The surface this binder covers is mostly helical, with an acidic stretch beside a hydrophobic patch. It belongs to a bacterial carboxymuconolactone decarboxylase-like domain-containing protein, and the binder is a nanobody. All structures and outcomes here come from computation, and none has been confirmed by experiment.

Target sequence: MEFTIHTLETAPNASKESLAHAKETFGFIPNLEGIFAEAPALLKGSMTLWDLFETTSFTAIEQQIIYLTANYENSCNYCMAAHSGLAKMIGMSDEDVEALRNGTPMSDKKLQALRHFTQQMVRQRGWVEDNDIEAFMAAGYVKQQVLEVILGIAIKVMHNYTNHVAKTPLDKQFSKNIWSKPDVT

Starting nanobody: QVQLQESGGGSVQAGGSLKLSCAASGRLSDLLTLGWFRQAPGQDREFVATILNSGYATYADSVKGRFTISRDNAKNTGYLQMNSLKPEDTAVYYCAASKRIFARRTSDYAYWGQGTQVTVSS

Structure prediction before any mutation:
């Protein structure tokens, strides 16, 4: 099944405002948003939640850790490439970006606890144990942040699943960070 | 609370240069993005440039190659170097700050300076 990568000219009328917003925000329309435009509610929902997640109590680095962890667990090559670039843009170290791309531990214990909790939430489909929550909070996070992780995961479900279904081609803007999930044993 | 104050505006002939400064009271380093906007009389505020705390910078097409945005996180100060100025660059220039990575619209910015006048005569 092929999905159209919409432009402002080809998109359904109900998607045109949201695509214009994406173009203004990102400087171009990423292929993912072009595909989202087939479903105006999905496109608008994704952009809205993206904006809301930026306002959470997490730092920009922490927000990208949540996104990159979800992308790794869901094996989304497209989103891993895009978010590797974003993480570098905001000053995440090359070491941390590589740890997130390779599934290896991060050196900062608080950030590793965030990564681990996000990983458990994705793998268990929300069925984390009280001990998981307690360990996350003991690392320096609060109950508000337990719930804010869910917002980031939900955004990546929308993005990762769309890319799996549509087989979204990688934009040239993201080509420096091409990724496939490492073989694990 | 972040408060921003611009300085360095003034009058210059076409082809000239000016450097604007944006001093933060509070920690600009607590904010990811610094931006410059400008407003000519009777016009809406227009995006000029943005820079992340990492140094990654983006420019409006109309100023690319002529303007350079920079920041000094240790001094809590941002800068806009404006070269090859044209009469069309005449405007009040505003510094702004945001938590957002992608911040090209005025609505993306939570904190604003009061503005500094730049006048470029032909």
């Amino acid at each position: 099944m092929e999905f159209t990568i919409h432009t402002l000219e080809t998109a359904p009328n109900a998607s045109k405002e949201s695509l214009a917003h994406a173009k203004e925000t990102f400087g171009f329309i990423p292929n993912l948003e072009g595909i989202f435009a087939e479903a105006p509610a999905l496109l608008k929902g994704s952009m809205t939640l993206w904006d809301l997640f930026e306002t959470t109590s997490f730092t920009a680095i922490e927000q990208q850790i949540i996104y990159l962890t979800a992308n790794y667990e869901n094996s989304c090559n497209y989103c891993m490439a895009a978010h590797s670039g974003l993480a570098k843009m905001i000053g995440m170290s090359d070491e941390d970006v590589e740890a997130l791309r390779n599934g290896t531990p991060m050196s900062d214990k608080k950030l590793q606890a965030l990564r681990h909790f996000t990983q458990q939430m994705v793998r268990q489909r929300g069925w984390v144990e009280d001990n998981d929550i307690e360990a996350f909070m003991a690392a320096g996070y609060v109950k508000q942040q337990v719930l804010e992780v869910i917002l980031g995961i939900a955004i990546k479900v929308m993005h990762n699943y769309t890319n799996h279904v549509a087989k979204t081609p990688l934009d040239k803007q993201f080509s420096k960070n091409i990724w496939s999930k490492p073989d694990v044993t | 609370q972040v408060q921003l104050q611009e300085s360095g505006g003034g009058s210059v002939q076409a082809g000239g240069s000016l450097k604007l400064s944006c001093a933060a009271s509070g920690r600009l380093s607590d904010l990811l993005t610094l931006g410059w906007f400008r407003q000519a009389p009777g016009q809406d505020r227009e995006f000029v440039a943005t820079i992340l705390n990492s140094g990654y910078a983006t420019y409006a097409d109309s100023v690319k190659g002529r303007f350079t945005i920079s920041r000094d996180n240790a001094k809590n100060t941002g800068y806009l170097q404006m070269n090859s100025l044209k009469p069309e660059d005449t405007a009040v220039y505003y510094c702004a700050a945001s938590k957002r990575i992608f911040a090209r619209r005025t609505s993306d910015y939570a904190y604003w300076g009061q503005g500094t006048q730049v006048t470029v005569s032909s």

Residues are numbered sequentially along each chain, not by an antibody scheme. Each trial mutates the parent sequence, meaning the best design so far.

Problem 1. Is predicted binding worse or better with Arg104 to Ala, in the binder's CDR3?

Solution. Far worse. Arg104 lies against the target's Glu24, which alanine hardly reaches. A long, positively charged side chain probably suits this acidic neighbour. The parent sequence stays.

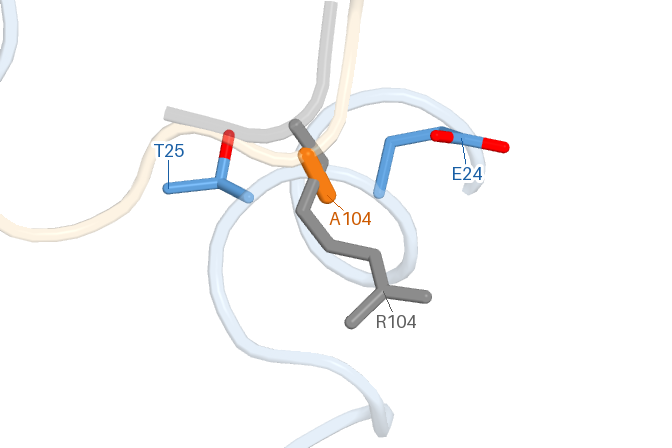
Arg104 to Ala near the target's Glu24 and Thr25, with the old side chain gray, the new one orange and target residues blue. The close-ups each come from a single predicted structure, whose polar contacts are dashed; the text counts only contacts that most of the models share.

Problem 2. Would Ser54 to Gly, in CDR2, be expected to disrupt binding?

Solution. Yes, predicted binding weakens. Ser54 hydrogen bonds to the backbone of the target's Met89 and rests against Ile90. Glycine has no hydroxyl and only grazes Met89, Ile90 and Gly91, which plausibly explains the loss. Serine is kept.

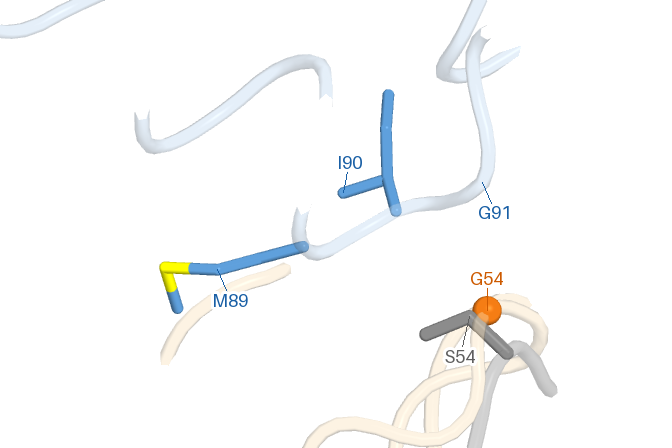
Ser54 to Gly beside the target's Met89, Ile90 and Gly91.

Problem 3. How do Tyr56 to Trp in CDR2 and Ile101 to His in CDR3 rate as a joint modification?

Solution. Very harmful, by prediction. In the parent sequence, Tyr56 leans on the target's Met89, while Ile101 touches Ile90 and hydrogen bonds through its backbone to Glu54. The variant cannot be placed reliably on the target. Either the larger indole or the polar imidazole could fit poorly, and neither is carried forward.

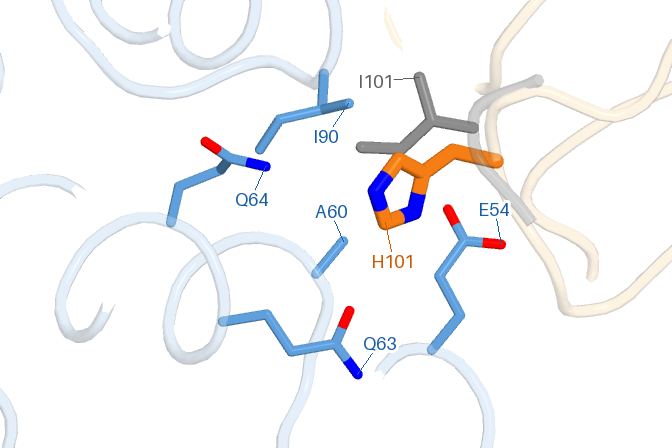
Ile101 to His among the target's Glu54, Ala60, Gln64 and Ile90.

Problem 4. With Arg100 to His and Arg104 to Lys, both in CDR3, is the variant a stronger or weaker predicted binder than the parent sequence?

Solution. Stronger. Arg100 forms salt bridges with the target's Asp51 and Glu54 and a hydrogen bond to the Asp51 backbone. His100 gives these up, but sits against both residues and hydrogen bonds to Glu54. Lys104 keeps a positive charge near Glu24 while making little contact. The contacts do not readily explain the gain, and neither mutation can be credited alone. Both enter the parent sequence.

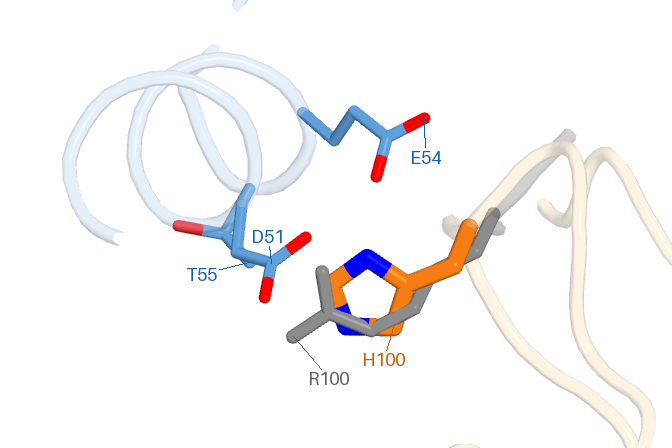
Arg100 to His beside the target's Asp51, Glu54 and Thr55.

Problem 5. What is the predicted effect of Phe102 to Tyr with Arg105 to Lys, both in CDR3?

Solution. Strongly negative. Phe102 nestles among the target's Thr25, Phe26, Leu86 and Met89. Arg105 lies along His21 and Glu24, hydrogen bonding to the former and forming a salt bridge with the latter. No dependable complex emerges for the variant. A hydroxyl may be unwelcome in the largely nonpolar site, or lysine may be a poor substitute for arginine. Both mutations are dropped.

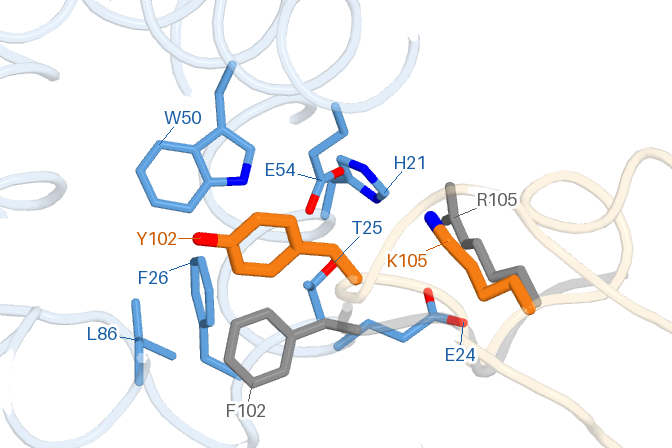
Phe102 to Tyr and Arg105 to Lys, laid onto the parent's pose, near the target's His21, Glu24, Thr25, Phe26 and Leu86.

Problem 6. In which direction does predicted binding move with His100 to Ser?

Solution. Sharply downward. The binder's His100 spans the target's Asp51 and Glu54, and with serine the binding arrangement becomes uncertain. Since both arginine and histidine support an interface here, serine is probably too short to engage the acidic pair. Histidine stays.

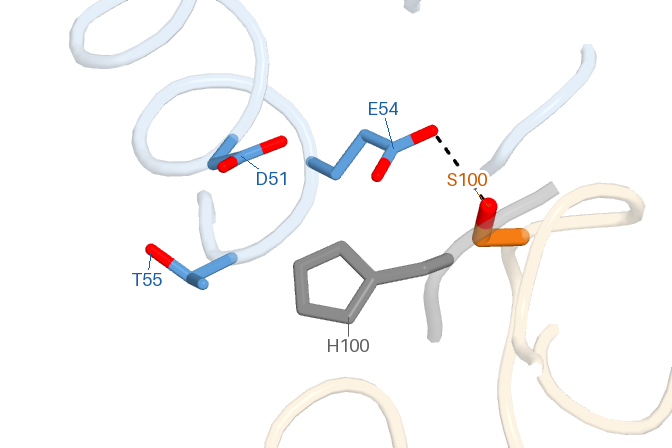
His100 to Ser near the target's Asp51, Glu54 and Thr55.

Problem 7. Is modelled binding worse or better with Ser54 to Leu in CDR2 and Lys99 to Arg in CDR3?

Solution. Much worse. Both original side chains hydrogen bond to the target's backbone, Ser54 at Met89 and Lys99 at Thr56. Leucine cannot make such a bond, and arginine presents its donors in a different geometry. The variant has no trustworthy placement, so the cause remains open and the parent sequence stands.

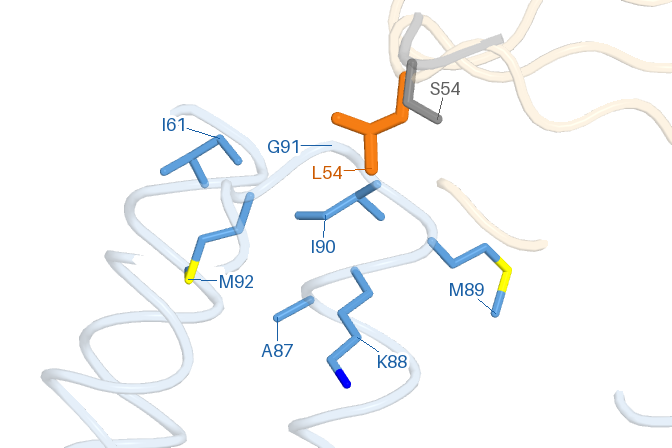
Ser54 to Leu, laid onto the parent's pose, near the target's Lys88, Met89, Ile90 and Gly91.

Problem 8. Would His100 to Asn with Ile101 to Arg disrupt binding in the prediction?

Solution. Yes, severely. Asparagine offers less surface than histidine to the target's Asp51 and Glu54. Arginine brings a long, charged chain to where Ile101 meets the target's nonpolar Leu86 and Ile90. Either might be responsible, but the modelled complex is too uncertain to show new contacts. Neither is retained.

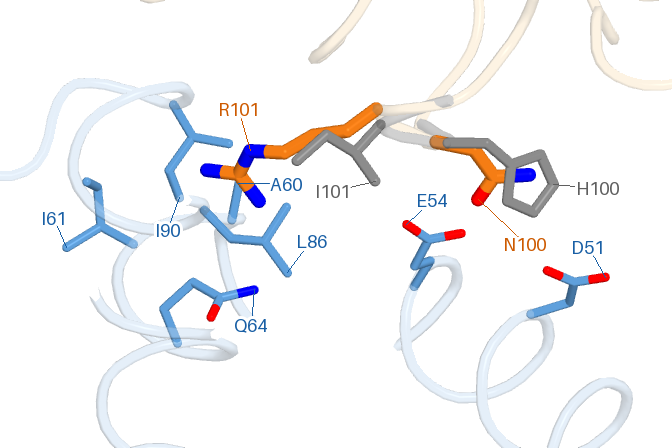
His100 to Asn and Ile101 to Arg, laid onto the parent's pose, near the target's Asp51, Glu54, Leu86 and Ile90.

Problem 9. How does the prediction rate Ser54 to Gln together with Tyr56 to Trp?

Solution. Very harmful. The binder's Ser54 and Tyr56 both meet the target's Met89, and enlarging them leaves no credible binding arrangement. Crowding is a reasonable guess. Trp56 has now appeared in two much poorer variants, though never alone. The parent sequence is unchanged.

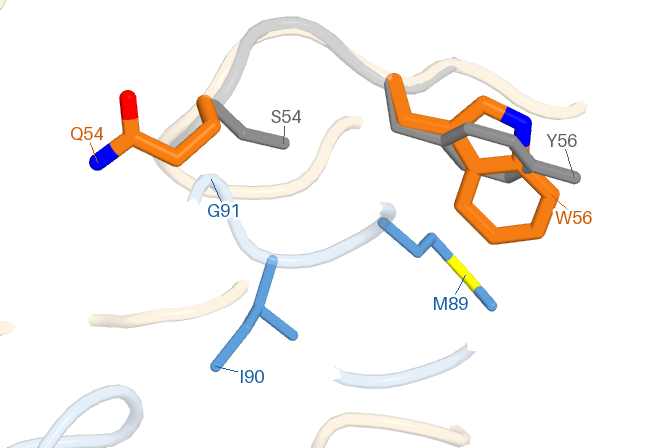
Ser54 to Gln and Tyr56 to Trp, laid onto the parent's pose, beside the target's Met89, Ile90 and Gly91.

Problem 10. Is the variant with Tyr56 to Phe and Lys99 to Met expected to bind more strongly or more weakly than the parent sequence?

Solution. Far more weakly. Phenylalanine keeps the ring that covers the target's Met89 but lacks the hydroxyl. Methionine lacks the amino group that bonds to the target's Thr56 backbone. That bond is the more obvious loss, but the mutations are not separated and the variant's position is unresolved. Both are discarded.

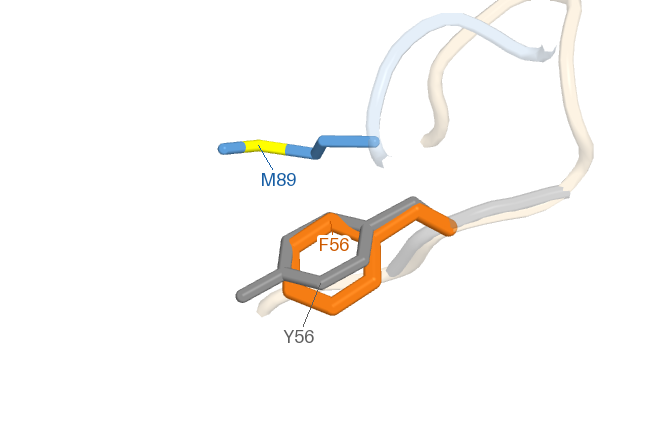
Tyr56 to Phe, laid onto the parent's pose, next to the target's Met89.

Problem 11. What effect is computed for Ile101 to Thr with Phe102 to Tyr?

Solution. A strongly negative one. These neighbouring binder residues cover the target's Phe26, Leu86, Met89 and Ile90, and each mutation brings a hydroxyl to that hydrophobic surface. Burying an unpartnered hydroxyl is costly, which may be why no reliable complex is found. The parent sequence stays.

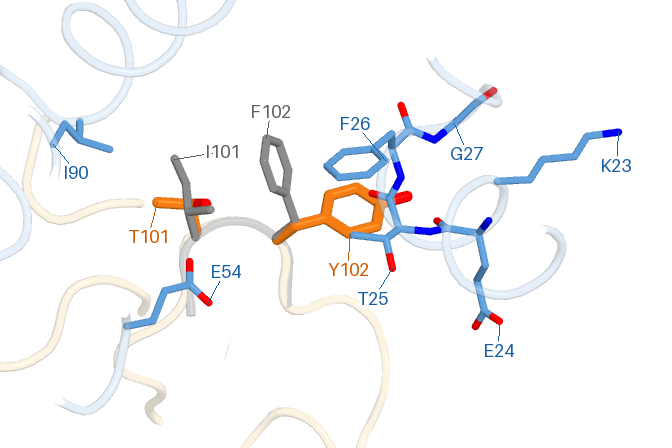
Ile101 to Thr and Phe102 to Tyr, laid onto the parent's pose, near the target's Thr25, Phe26, Glu54 and Ile90.

Problem 12. Which way does predicted binding shift with Leu32 to Lys in CDR1 and His100 to Arg in CDR3?

Solution. Steeply downward. Leu32 rests on the target's Ala60 and Ile90. Lys32 keeps Ala60 and bonds to the Glu54 backbone, but leaves Ile90. Arg100 restores the salt bridges to Asp51 and Glu54. Because the starting design accommodates Arg100, suspicion falls on the charge replacing a hydrophobic contact at 32, though this is not isolated. Neither is kept.

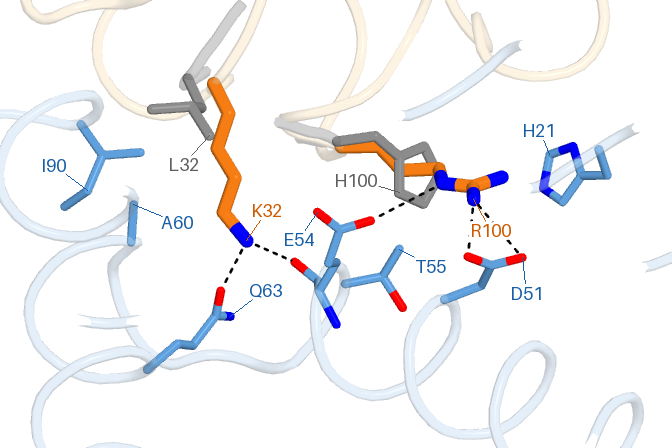
Leu32 to Lys and His100 to Arg near the target's Asp51, Glu54, Ala60 and Ile90.

Problem 13. Is predicted binding worse or better with Ile101 to Thr alone?

Solution. Neither; it is about the same. Thr101 loses isoleucine's contact with the target's Leu86 and Ile90, but keeps the backbone hydrogen bond to Glu54 and adds a side-chain bond to it. The exchange appears to balance, which points to Tyr102, alone or in combination, as the trouble in trial 11. Isoleucine remains.

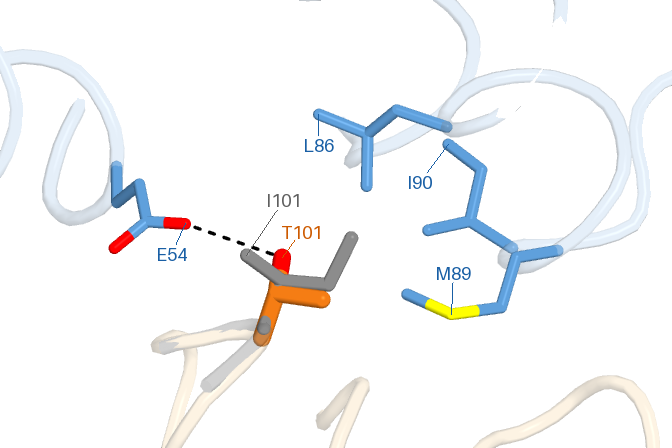
Ile101 to Thr among the target's Glu54, Leu86, Met89 and Ile90.

Problem 14. Would Leu52 to Met, in CDR2, disturb modelled binding?

Solution. Yes, greatly. Like leucine, Met52 contacts the target's Met89 and Ile90, although elsewhere the binder's Arg105 no longer lies against Glu24. These contacts do not account well for so large a drop; perhaps branched leucine fits better than flexible methionine. Leucine is kept.

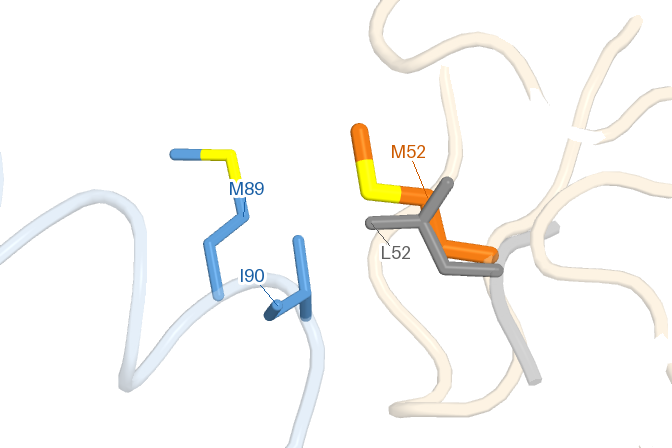
Leu52 to Met against the target's Met89 and Ile90.

Problem 15. How does Arg105 to Lys rate by itself?

Solution. Highly harmful in the prediction. Lysine preserves the charge, yet the binder can no longer be positioned with any certainty. Arginine's longer reach and flat guanidinium group probably matter for engaging the target's His21 and Glu24. This mutation could alone account for trial 5, and it is dropped.

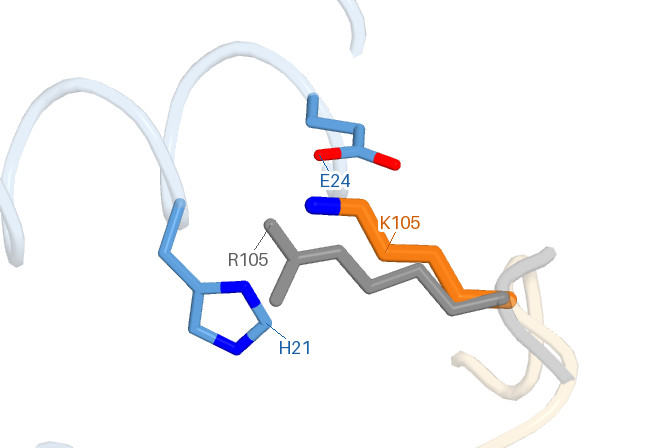
Arg105 to Lys, laid onto the parent's pose, near the target's His21 and Glu24.

Problem 16. Is the Asn53 to Pro variant, altered in CDR2, a stronger or weaker predicted binder than the parent sequence?

Solution. Stronger. Asn53 only brushes the target's Ile90, whereas proline's nonpolar ring settles against it. The binder's Leu52 and Ser54 lose contact with Ile90, while Ser54 now rests on Met89 and gains a backbone-to-backbone hydrogen bond with it. Proline may also stiffen the loop in a suitable shape. The mutation is carried forward.

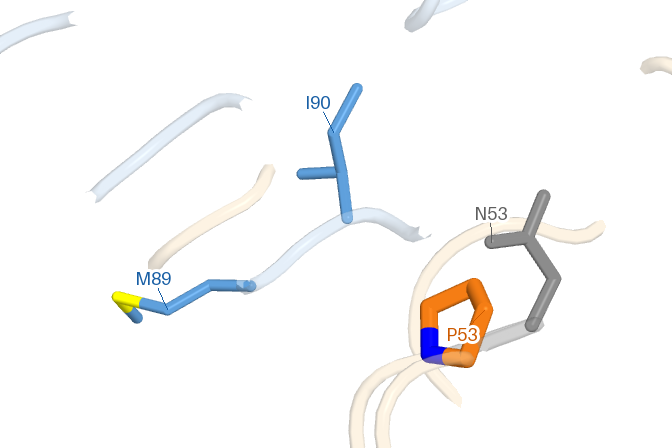
Asn53 to Pro beside the target's Met89 and Ile90.

The best design overall carries Asn53 to Pro, Arg100 to His and Arg104 to Lys. It is predicted to bind better than the start, with moderate confidence in the modelled interface.

Final nanobody: QVQLQESGGGSVQAGGSLKLSCAASGRLSDLLTLGWFRQAPGQDREFVATILPSGYATYADSVKGRFTISRDNAKNTGYLQMNSLKPEDTAVYYCAASKHIFAKRTSDYAYWGQGTQVTVSS

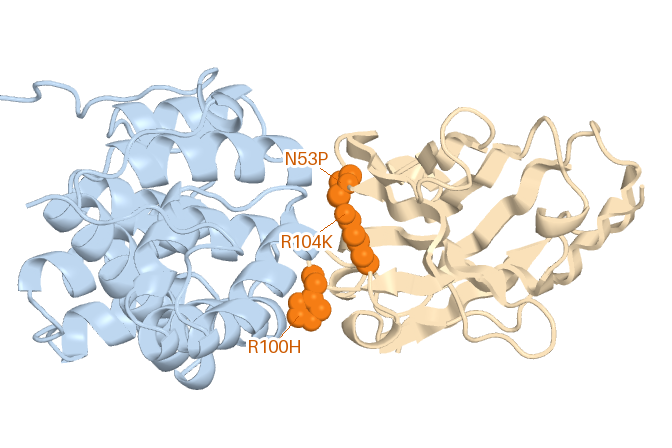
The whole final complex, with the target pale blue, the binder pale orange and side chains that differ from the start as orange spheres.

Around the target's Met89 and Ile90, the predictions favor nonpolar binder residues: Leu32, Leu52, Pro53 and the ring of Tyr56, with a small Ser54 bonding to the backbone. Phe102 suits the site formed by Thr25, Phe26, Leu86 and Met89. Position 101 accepts isoleucine or threonine, both keeping the backbone bond to Glu54.

On the polar side, they favor Lys99 at the target's Thr56 backbone, His100 against Asp51 and Glu54, and Arg105 at His21. Position 104 appears to need a long, basic side chain, and in the final model Lys104 bonds to the Glu24 backbone.

The clearest things to avoid are shortening positions 54, 100 or 104 to glycine, serine or alanine respectively, and the seemingly conservative Met52 and Lys105. Tyr102, Lys32, extra bulk at 54 or 56 and replacements for Lys99 also look unfavorable in the predictions, though they appear only in paired mutations.